# Fitting a nanobody to the helices of a DUF86 protein

An aspartate stands out among the leucines and valines on one helical face of this DUF86 domain-containing protein, a negative charge beside a largely oily surface. A nanobody is modeled against that face, and we follow it one substitution at a time. All structures and effects on binding here are computed estimates, and none has been tested by experiment.

The target: MPRSDSERLEDALAAAQAAVSFAGALTLDELRADHLTLAALKYELLVLGEAVGGLSDSVRQSAPDLPWSQLRGLRNVVTHEYFRVSPSILHQVVTVDLPALIPRLDVLLDERQRYA

The starting nanobody: QVQLQESGGGLVQPGGSLRLSCAASGSTISGYTMGWYRQPPGKQREWVATIASGGYTKYADSVKGRFAISRDNAKNTVYLQMNDLKPEDTAVYYCNARLLLDESWGQGTQVTVSS

The two are predicted to dock like this:
């Protein structure tokens, strides 16, 4: 069976939460030295991008101020532009971007489940 | 994609002040984390200051108390107020915009602090 918008939003939220859980409390220096965690972060960002890339237009139109273009682009950057994915940019993603995104994904998922 | 253009660089005496501007086009900066970096002569580019979309600021230790980053989302512009300039602040200053893995850089503006 095809994955629903709700299931994809759950996947996206779980990937974002996992990335923050792995590294959100680390300093940049700690993360630079942790090659295993760096690899795990890239995987979670890939999952986040894939999940968002599969969402219907209706979900994206319901929250037009979310960074859909940048979210959909995550997989491509991780897989084809890997040299741009430095520890510094990953640290900023997990300490700044994902913490701001997670509550917005929570709201969107709750709305989708409530009115489905 | 965000395009960035810095301005306001120049030659200044030690102890002087400059205000750098970074004009953004192609997209609003309101959701972006904005930053200033600098590349001193013969050295690698180093971080100077960051301002989050919500306004929270952070600074490198070398510039704390002397530099102030600010943003004006209505003008799609970021500023770096540089006070008490020192010869060590001589560098090309770059504006940066980042959201997730999407990152854009300006062309740079030269700041020279001559003793």
């Amino acid at each position: 069976m095809p994955r629903s918008d709700s299931e994809r939003l759950e996947d996206a939220l779980a990937a974002a939460q996992a990335a923050v859980s792995f590294a959100g409390a680390l300093t940049l220096d700690e993360l630079r030295a942790d090659h295993l965690t760096l690899a795990a972060l890239k995987y979670e960002l890939l999952v986040l991008g894939e999940a968002v890339g599969g969402l219907s237009d209706s979900v994206r139109q319901s929250a037009p101020d979310l960074p859909w273009s940048q979210l959909r682009g995550l997989r491509n950057v991780v897989t084809h532009e890997y040299f741009r994915v430095s520890p510094s940019i990953l640290h900023q993603v997990v300490t700044v971007d994902l913490p701001a995104l997670i509550p917005r994904l929570d709201v969107l998922l709750d709305e989708r489940q409530r009115y489905a | 994609q965000v395009q960035l253009q810095e301005s306001g660089g120049g030659l200044v005496q030690p102890g002087g002040s400059l205000r750098l501007s970074c004009a953004a086009s192609g997209s609003t900066i309101s959701g972006y984390t904005m930053g200033w970096y600098r590349q001193p002569p013969g050295k690698q580019r180093e971080w100077v200051a960051t301002i989050a979309s919500g306004g929270y600021t952070k600074y490198a230790d070398s510039v704390k108390g002397r530099f102030a980053i600010s943003r004006d989302n209505a003008k799609n512009t970021v500023y770096l107020q540089m006070n008490d300039l020192k010869p060590e602040d001589t560098a090309v200053y770059y504006c940066n915009a980042r959201l997730l893995l999407d990152e854009s850089w300006g062309q740079g503006t030269q700041v020279t602090v001559s003793s």

Numbering runs sequentially along each chain, with no antibody scheme. At the start, the binder's CDR3 loop, from R98 to D102, makes most of the contact, and R98 forms a salt bridge with that target aspartate, D97.

## Step 1: L101G

Would L101G give a stronger or weaker binder? Much weaker, by prediction. The binder's L101 sits at the middle of the CDR3 contact, against the target's L45, L74, V77, V85 and I89, with a backbone hydrogen bond to R84. With glycine, the model cannot place the binder reliably. Leaving that hydrophobic pocket empty probably removes an anchor.

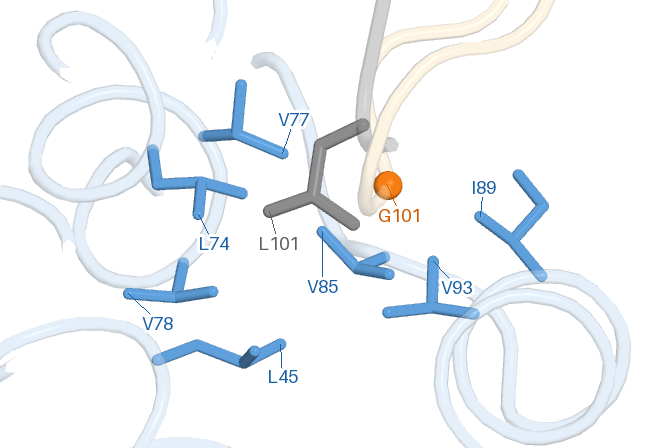
L101G, with the old side chain in gray, the new one in orange and target residues, including L45, L74, V77 and I89, in blue. Throughout, dashed lines are the polar contacts of just the one model drawn; the description keeps to bonds found in a majority of the models.

## Step 2: L99G

Does L99G mature affinity? No, it sharply erodes predicted affinity. The binder's L99 rests against the target's P67 and Q70, and the glycine variant finds no dependable binding mode. Glycine removes nonpolar surface and makes the loop more flexible, and either could be responsible.

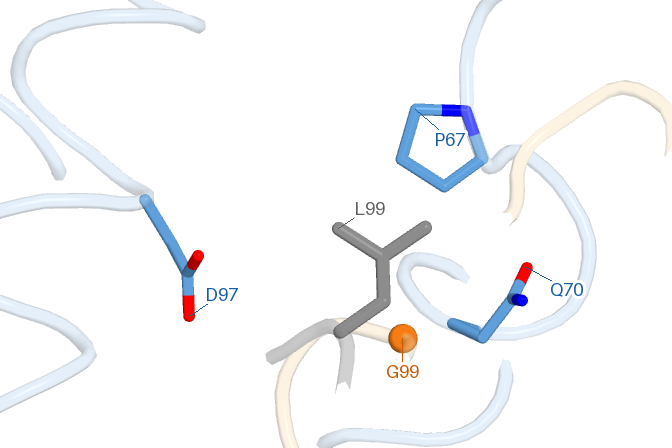
L99G beside the target's P67, Q70 and D97.

## Step 3: T33L

What does T33L do to binding strength? Predicted strength decreases. In CDR1, T33 only grazes the target's V96 and D97. Leucine reaches the target's Q92, while the binder's R98 loses its salt bridge to D97. A larger nonpolar group may fit poorly among these polar neighbors.

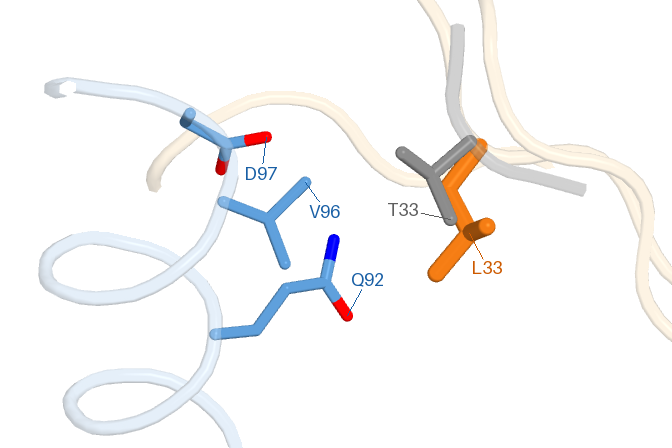
T33L near the target's Q92, V96 and D97.

## Step 4: L100Y

Which is predicted to bind more tightly, L100Y or the best design so far? Neither; they look equivalent, and leucine stays. The binder's L100 touches the target's Q70, L71 and D97 and makes a backbone hydrogen bond to D97. Tyrosine lacks that bond but extends the contact to P67 and L74, so the gain and loss may cancel.

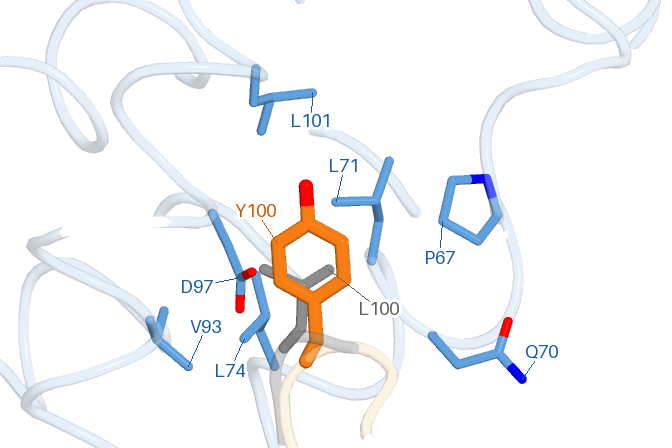
L100Y among the target's P67, Q70, L71, L74 and D97.

## Step 5: Y32G

Does Y32G bind less well than the best design so far? Yes, it is predicted to. Y32, in CDR1, hydrogen bonds to the target's Q70, whereas glycine keeps no lasting contact. The binder shifts, and its L100 loses the backbone bond to D97, suggesting that the tyrosine helps position the neighboring loop.

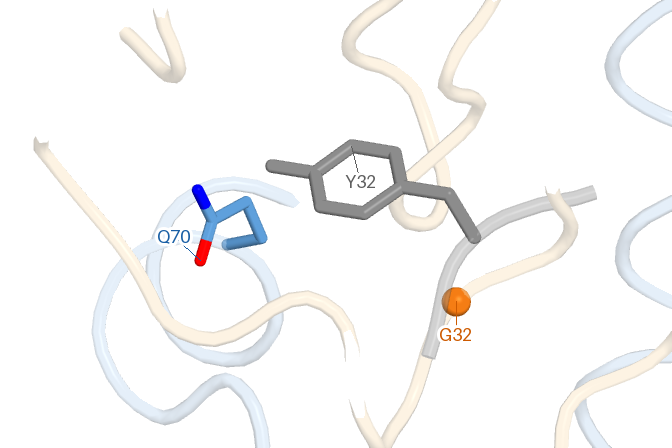
Y32G next to the target's Q70.

## Step 6: L101I

Would L101I make the binder stronger or weaker? Weaker, according to the model. Isoleucine still meets the target's L74, V77, V85 and I89, but loses L45 and the backbone bond to R84. The binder's L100 also loses its bond to D97. Isoleucine is leucine's size but branches closer to the backbone, so shape appears to matter in this pocket.

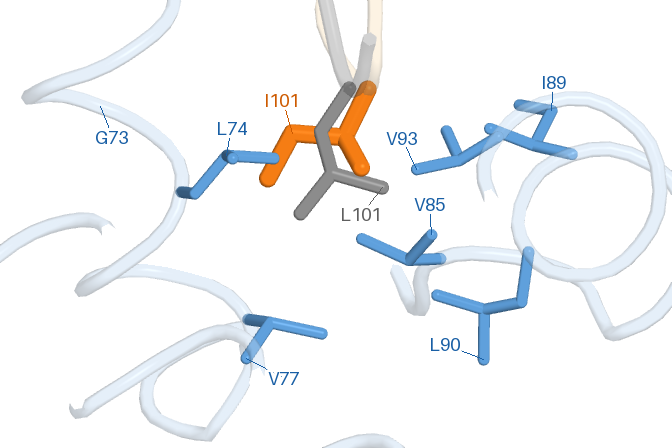
L101I among the target's L74, V77, V85 and I89.

## Step 7: G31L

Is G31L an affinity-maturing change? Yes, predicted affinity rises, and this becomes the best design so far. The CDR1 glycine has no consistent contact, but leucine lies against the target's P67, whose ring offers a nonpolar surface. The binder's L99 also gains contact with D97. R98 loses its salt bridge here too, so that loss alone need not set a design back.

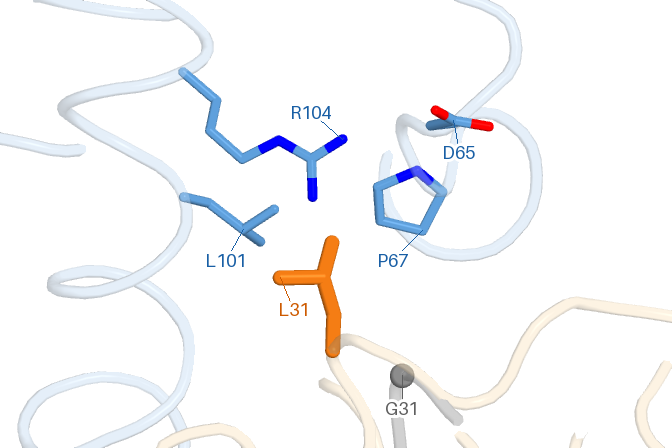
G31L near the target's D65, P67, L101 and R104.

## Step 8: L99F

How does L99F affect binding strength? It increases in the prediction, and F99 is carried forward with L31. Leucine touches the target's P67, Q70 and D97; phenylalanine trades Q70 for L71, plausibly a better match for a broad hydrophobic ring.

CDR1 gains contacts too: the binder's T28 hydrogen bonds to the backbone of the target's D65, and L31 reaches L66. Meanwhile, the binder's L100 gives up contact with the target's Q70 and L101.

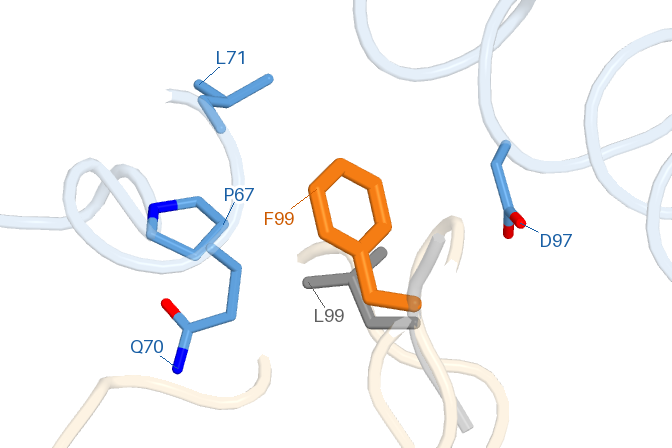
L99F beside the target's P67, Q70, L71 and D97.

## Step 9: L100D

Which binds more tightly, L100D or the best design so far? The existing design, by a wide predicted margin. The binder's L100 now nestles among the target's L74, V93, D97 and L98, still with its backbone bond to D97. Aspartate leaves the model without a trustworthy complex, probably because it puts a charge among oily side chains and next to another acid.

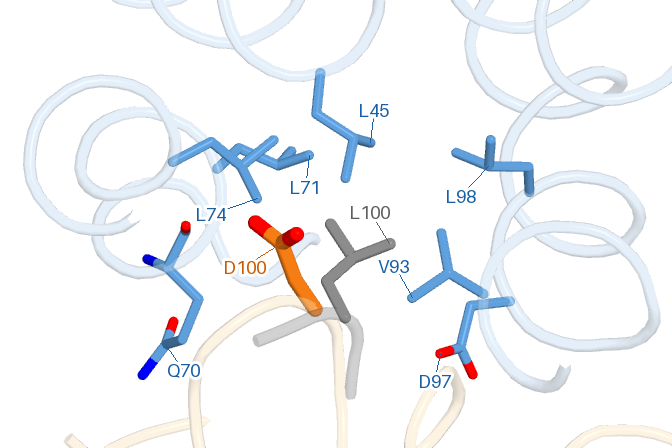
L100D laid onto the earlier design's pose, near the target's L74, V93, D97 and L98.

## Step 10: R98N

Does R98N bind less well than the best design so far? Yes, predicted binding is weaker. The binder's R98 hydrogen bonds to the target's Q92, while asparagine merely brushes D97. The binder's T33 also loses a hydrogen bond to Q92. Asparagine is polar, but seems too short to do arginine's job.

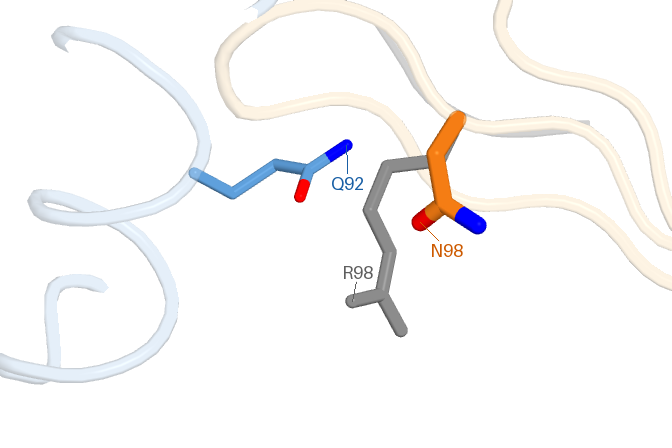
R98N beside the target's Q92.

## Step 11: L100P

Would L100P yield a stronger or weaker binder? A far weaker one is predicted, with no convincing placement on the target. Proline restricts the CDR3 backbone, has no amide hydrogen to donate near the target's D97, and cannot reach as far as leucine toward L74, V93 and L98. Any of these could contribute.

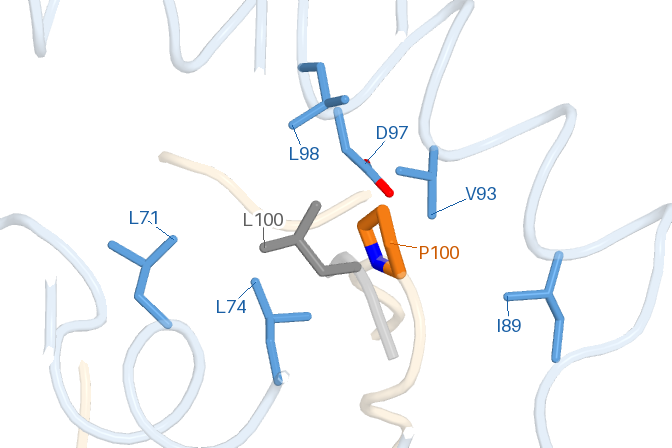
L100P laid onto the earlier design's pose, near the target's L74, V93, D97 and L98.

## Step 12: L31G

Does L31G mature affinity? No, predicted affinity falls steeply. The binder's L31 by now covers the target's L66, P67 and A100, and restoring glycine leaves the binding mode uncertain. The starting nanobody docks with glycine here, so the arrangement reached with F99 seems to depend on this leucine.

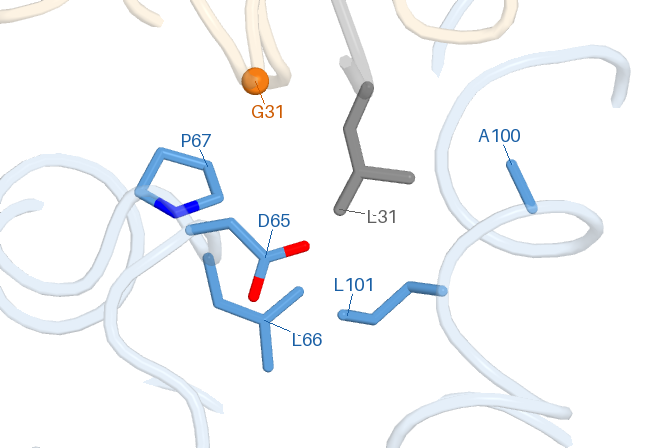
L31G near the target's L66, P67 and A100.

## Step 13: L100H

What is the impact of L100H on binding strength? A large predicted decrease. Replacing the leucine that touches the target's L74, V93, D97 and L98 again leaves the model unsure where the binder belongs. Histidine's polar ring may suit this greasy spot poorly. Tyrosine offers more nonpolar surface, though it was tolerated in an earlier design, so the comparison is imperfect.

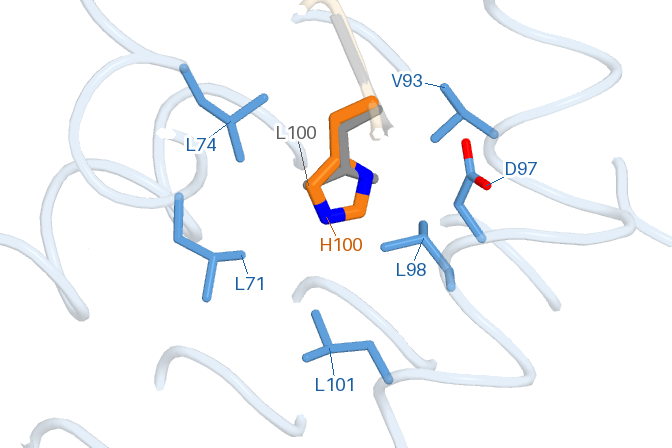
L100H laid onto the earlier design's pose, near the target's L71, L74, V93 and D97.

## Step 14: L101W

Which binds more tightly, L101W or the best design so far? The L101W variant is predicted to, and it joins L31 and F99 in the design. Tryptophan keeps leucine's contacts with the target's L45, L74, V77 and V85 and adds R84, I89, L90 and V93. It retains the backbone bond to R84 and also hydrogen bonds to that residue's backbone. The large indole appears to fill the pocket more completely, with a ring NH available as a donor.

Elsewhere, the binder's L31 reaches the target's L101, F99 touches Q70, and D102 hydrogen bonds to Q70. The binder's T33 loses its bond to Q92, and L100 its contact with L98.

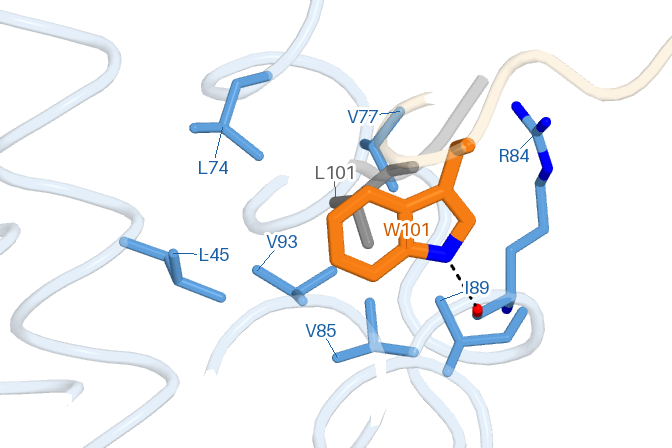
L101W among the target's L45, L74, V77, R84, V85, I89 and V93.

## Step 15: Y32L

Does Y32L bind less well than the best design so far? Yes, much less well in the model. The binder's Y32 now leans on the target's P67, and leucine holds no stable contact. Hydrogen bonds also vanish from the binder's T28 and S30 to the target's D65 backbone, and from R98 to Q92. As with glycine, the disruption spreads, suggesting that tyrosine braces the surrounding interface.

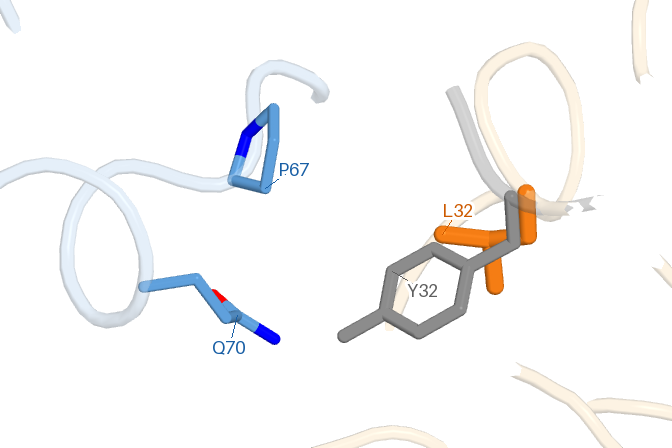
Y32L near the target's P67 and Q70.

## Step 16: D102S

Would D102S make a stronger or weaker binder? Weaker, by prediction. The binder's D102, in CDR3, both touches and hydrogen bonds to the target's Q70. Serine keeps the touch but loses the bond, perhaps because its short hydroxyl group reaches the glutamine less easily than a carboxylate does.

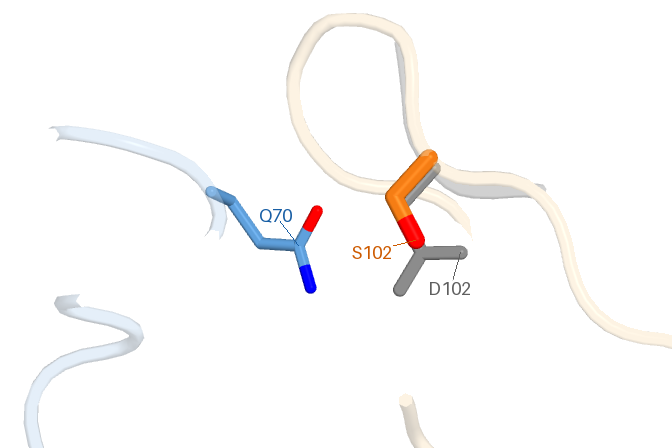
D102S beside the target's Q70.

## Step 17: D102Y

Is D102Y an affinity-maturing change? No, it erodes predicted affinity. Tyrosine still touches the target's Q70 and hydrogen bonds to its backbone. However, the binder's W101 loses both hydrogen bonds to R84, and L100 loses contact with L71. The bulky ring may be accommodated at its neighbors' expense.

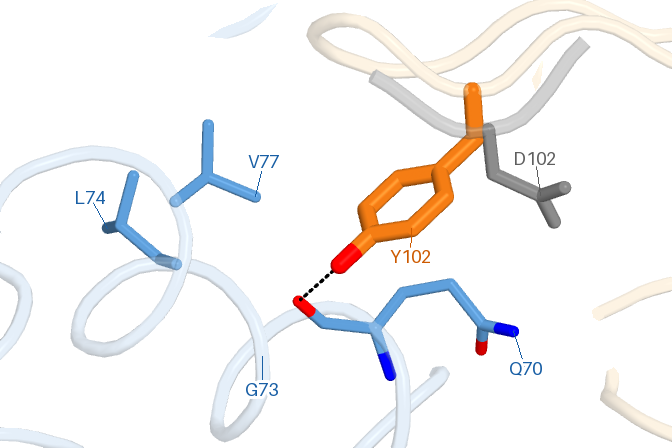
D102Y near the target's Q70, G73, L74 and V77.

## Step 18: Y56G

What does Y56G do to binding strength? Predicted strength is essentially unaffected, and tyrosine is kept. Neither residue at this CDR2 position has a persistent target contact. The binder's D102 does lose its hydrogen bond to Q70, which cautions against blaming the D102S result on that bond alone.

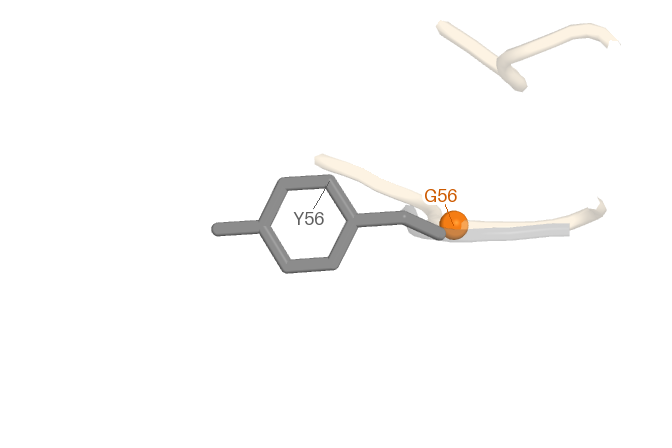
Y56G, with no target residue close enough to be drawn.

## Step 19: F99L

Which binds more tightly, F99L or the best design so far? The phenylalanine design is predicted to, by a large margin. Leucine keeps the target's P67 and D97 but loses Q70 and L71. In CDR1, Y32 swaps contact with P67 for a hydrogen bond to Q70, S30 loses its bond to the D65 backbone, and L31 leaves L66. The ring at 99 seems to help seat both loops.

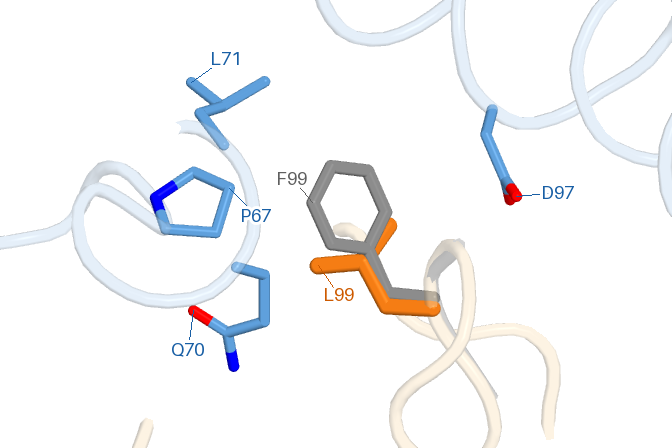
F99L beside the target's P67, Q70, L71 and D97.

## What this target wants

The best design overall carries G31L, L99F and L101W. It has a confidently modeled interface and is predicted to bind far better than the starting nanobody.

Its sequence: QVQLQESGGGLVQPGGSLRLSCAASGSTISLYTMGWYRQPPGKQREWVATIASGGYTKYADSVKGRFAISRDNAKNTVYLQMNDLKPEDTAVYYCNARFLWDESWGQGTQVTVSS

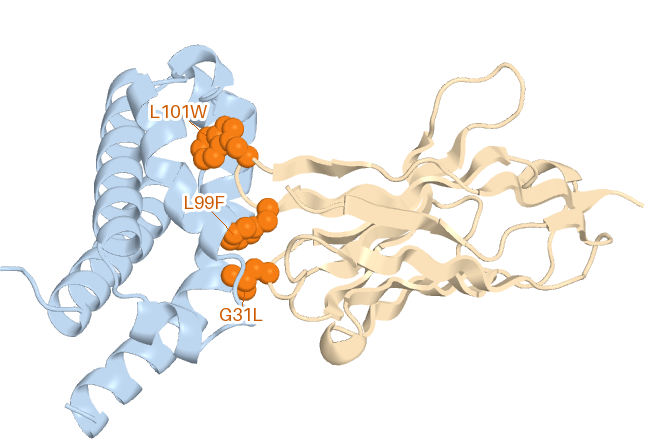
The final complex, with the target in pale blue, the binder in pale orange and side chains that differ from the start as orange spheres.

The predictions favor a hydrophobic run in CDR3. Binder position 101 does best with tryptophan, filling the pocket lined by the target's L45, L74, V77, V85, I89, L90 and V93 and bonding to the R84 backbone. Position 99 prefers phenylalanine against P67 and L71. Position 100 suits leucine near L71 and V93, with its backbone bonded to D97; tyrosine does comparably in the starting design.

In CDR1, the models favor leucine at 31 over the target's L66, P67 and A100, supported by tyrosine at 32, while T28 and S30 bond to the D65 backbone. Flanking the hydrophobic run, they prefer the binder's long, polar R98 facing Q92 and its D102 facing Q70. The binder's Y56 appears to contribute little.

The predictions argue against glycine at binder positions 31, 32, 99 or 101, and against charge, proline or histidine at 100. They also disfavor isoleucine at 101, leucine at 32 or 33, asparagine at 98, and serine or tyrosine at 102. Added bulk is favored where it meets the target's nonpolar surface and leaves the neighboring backbone hydrogen bonds in place.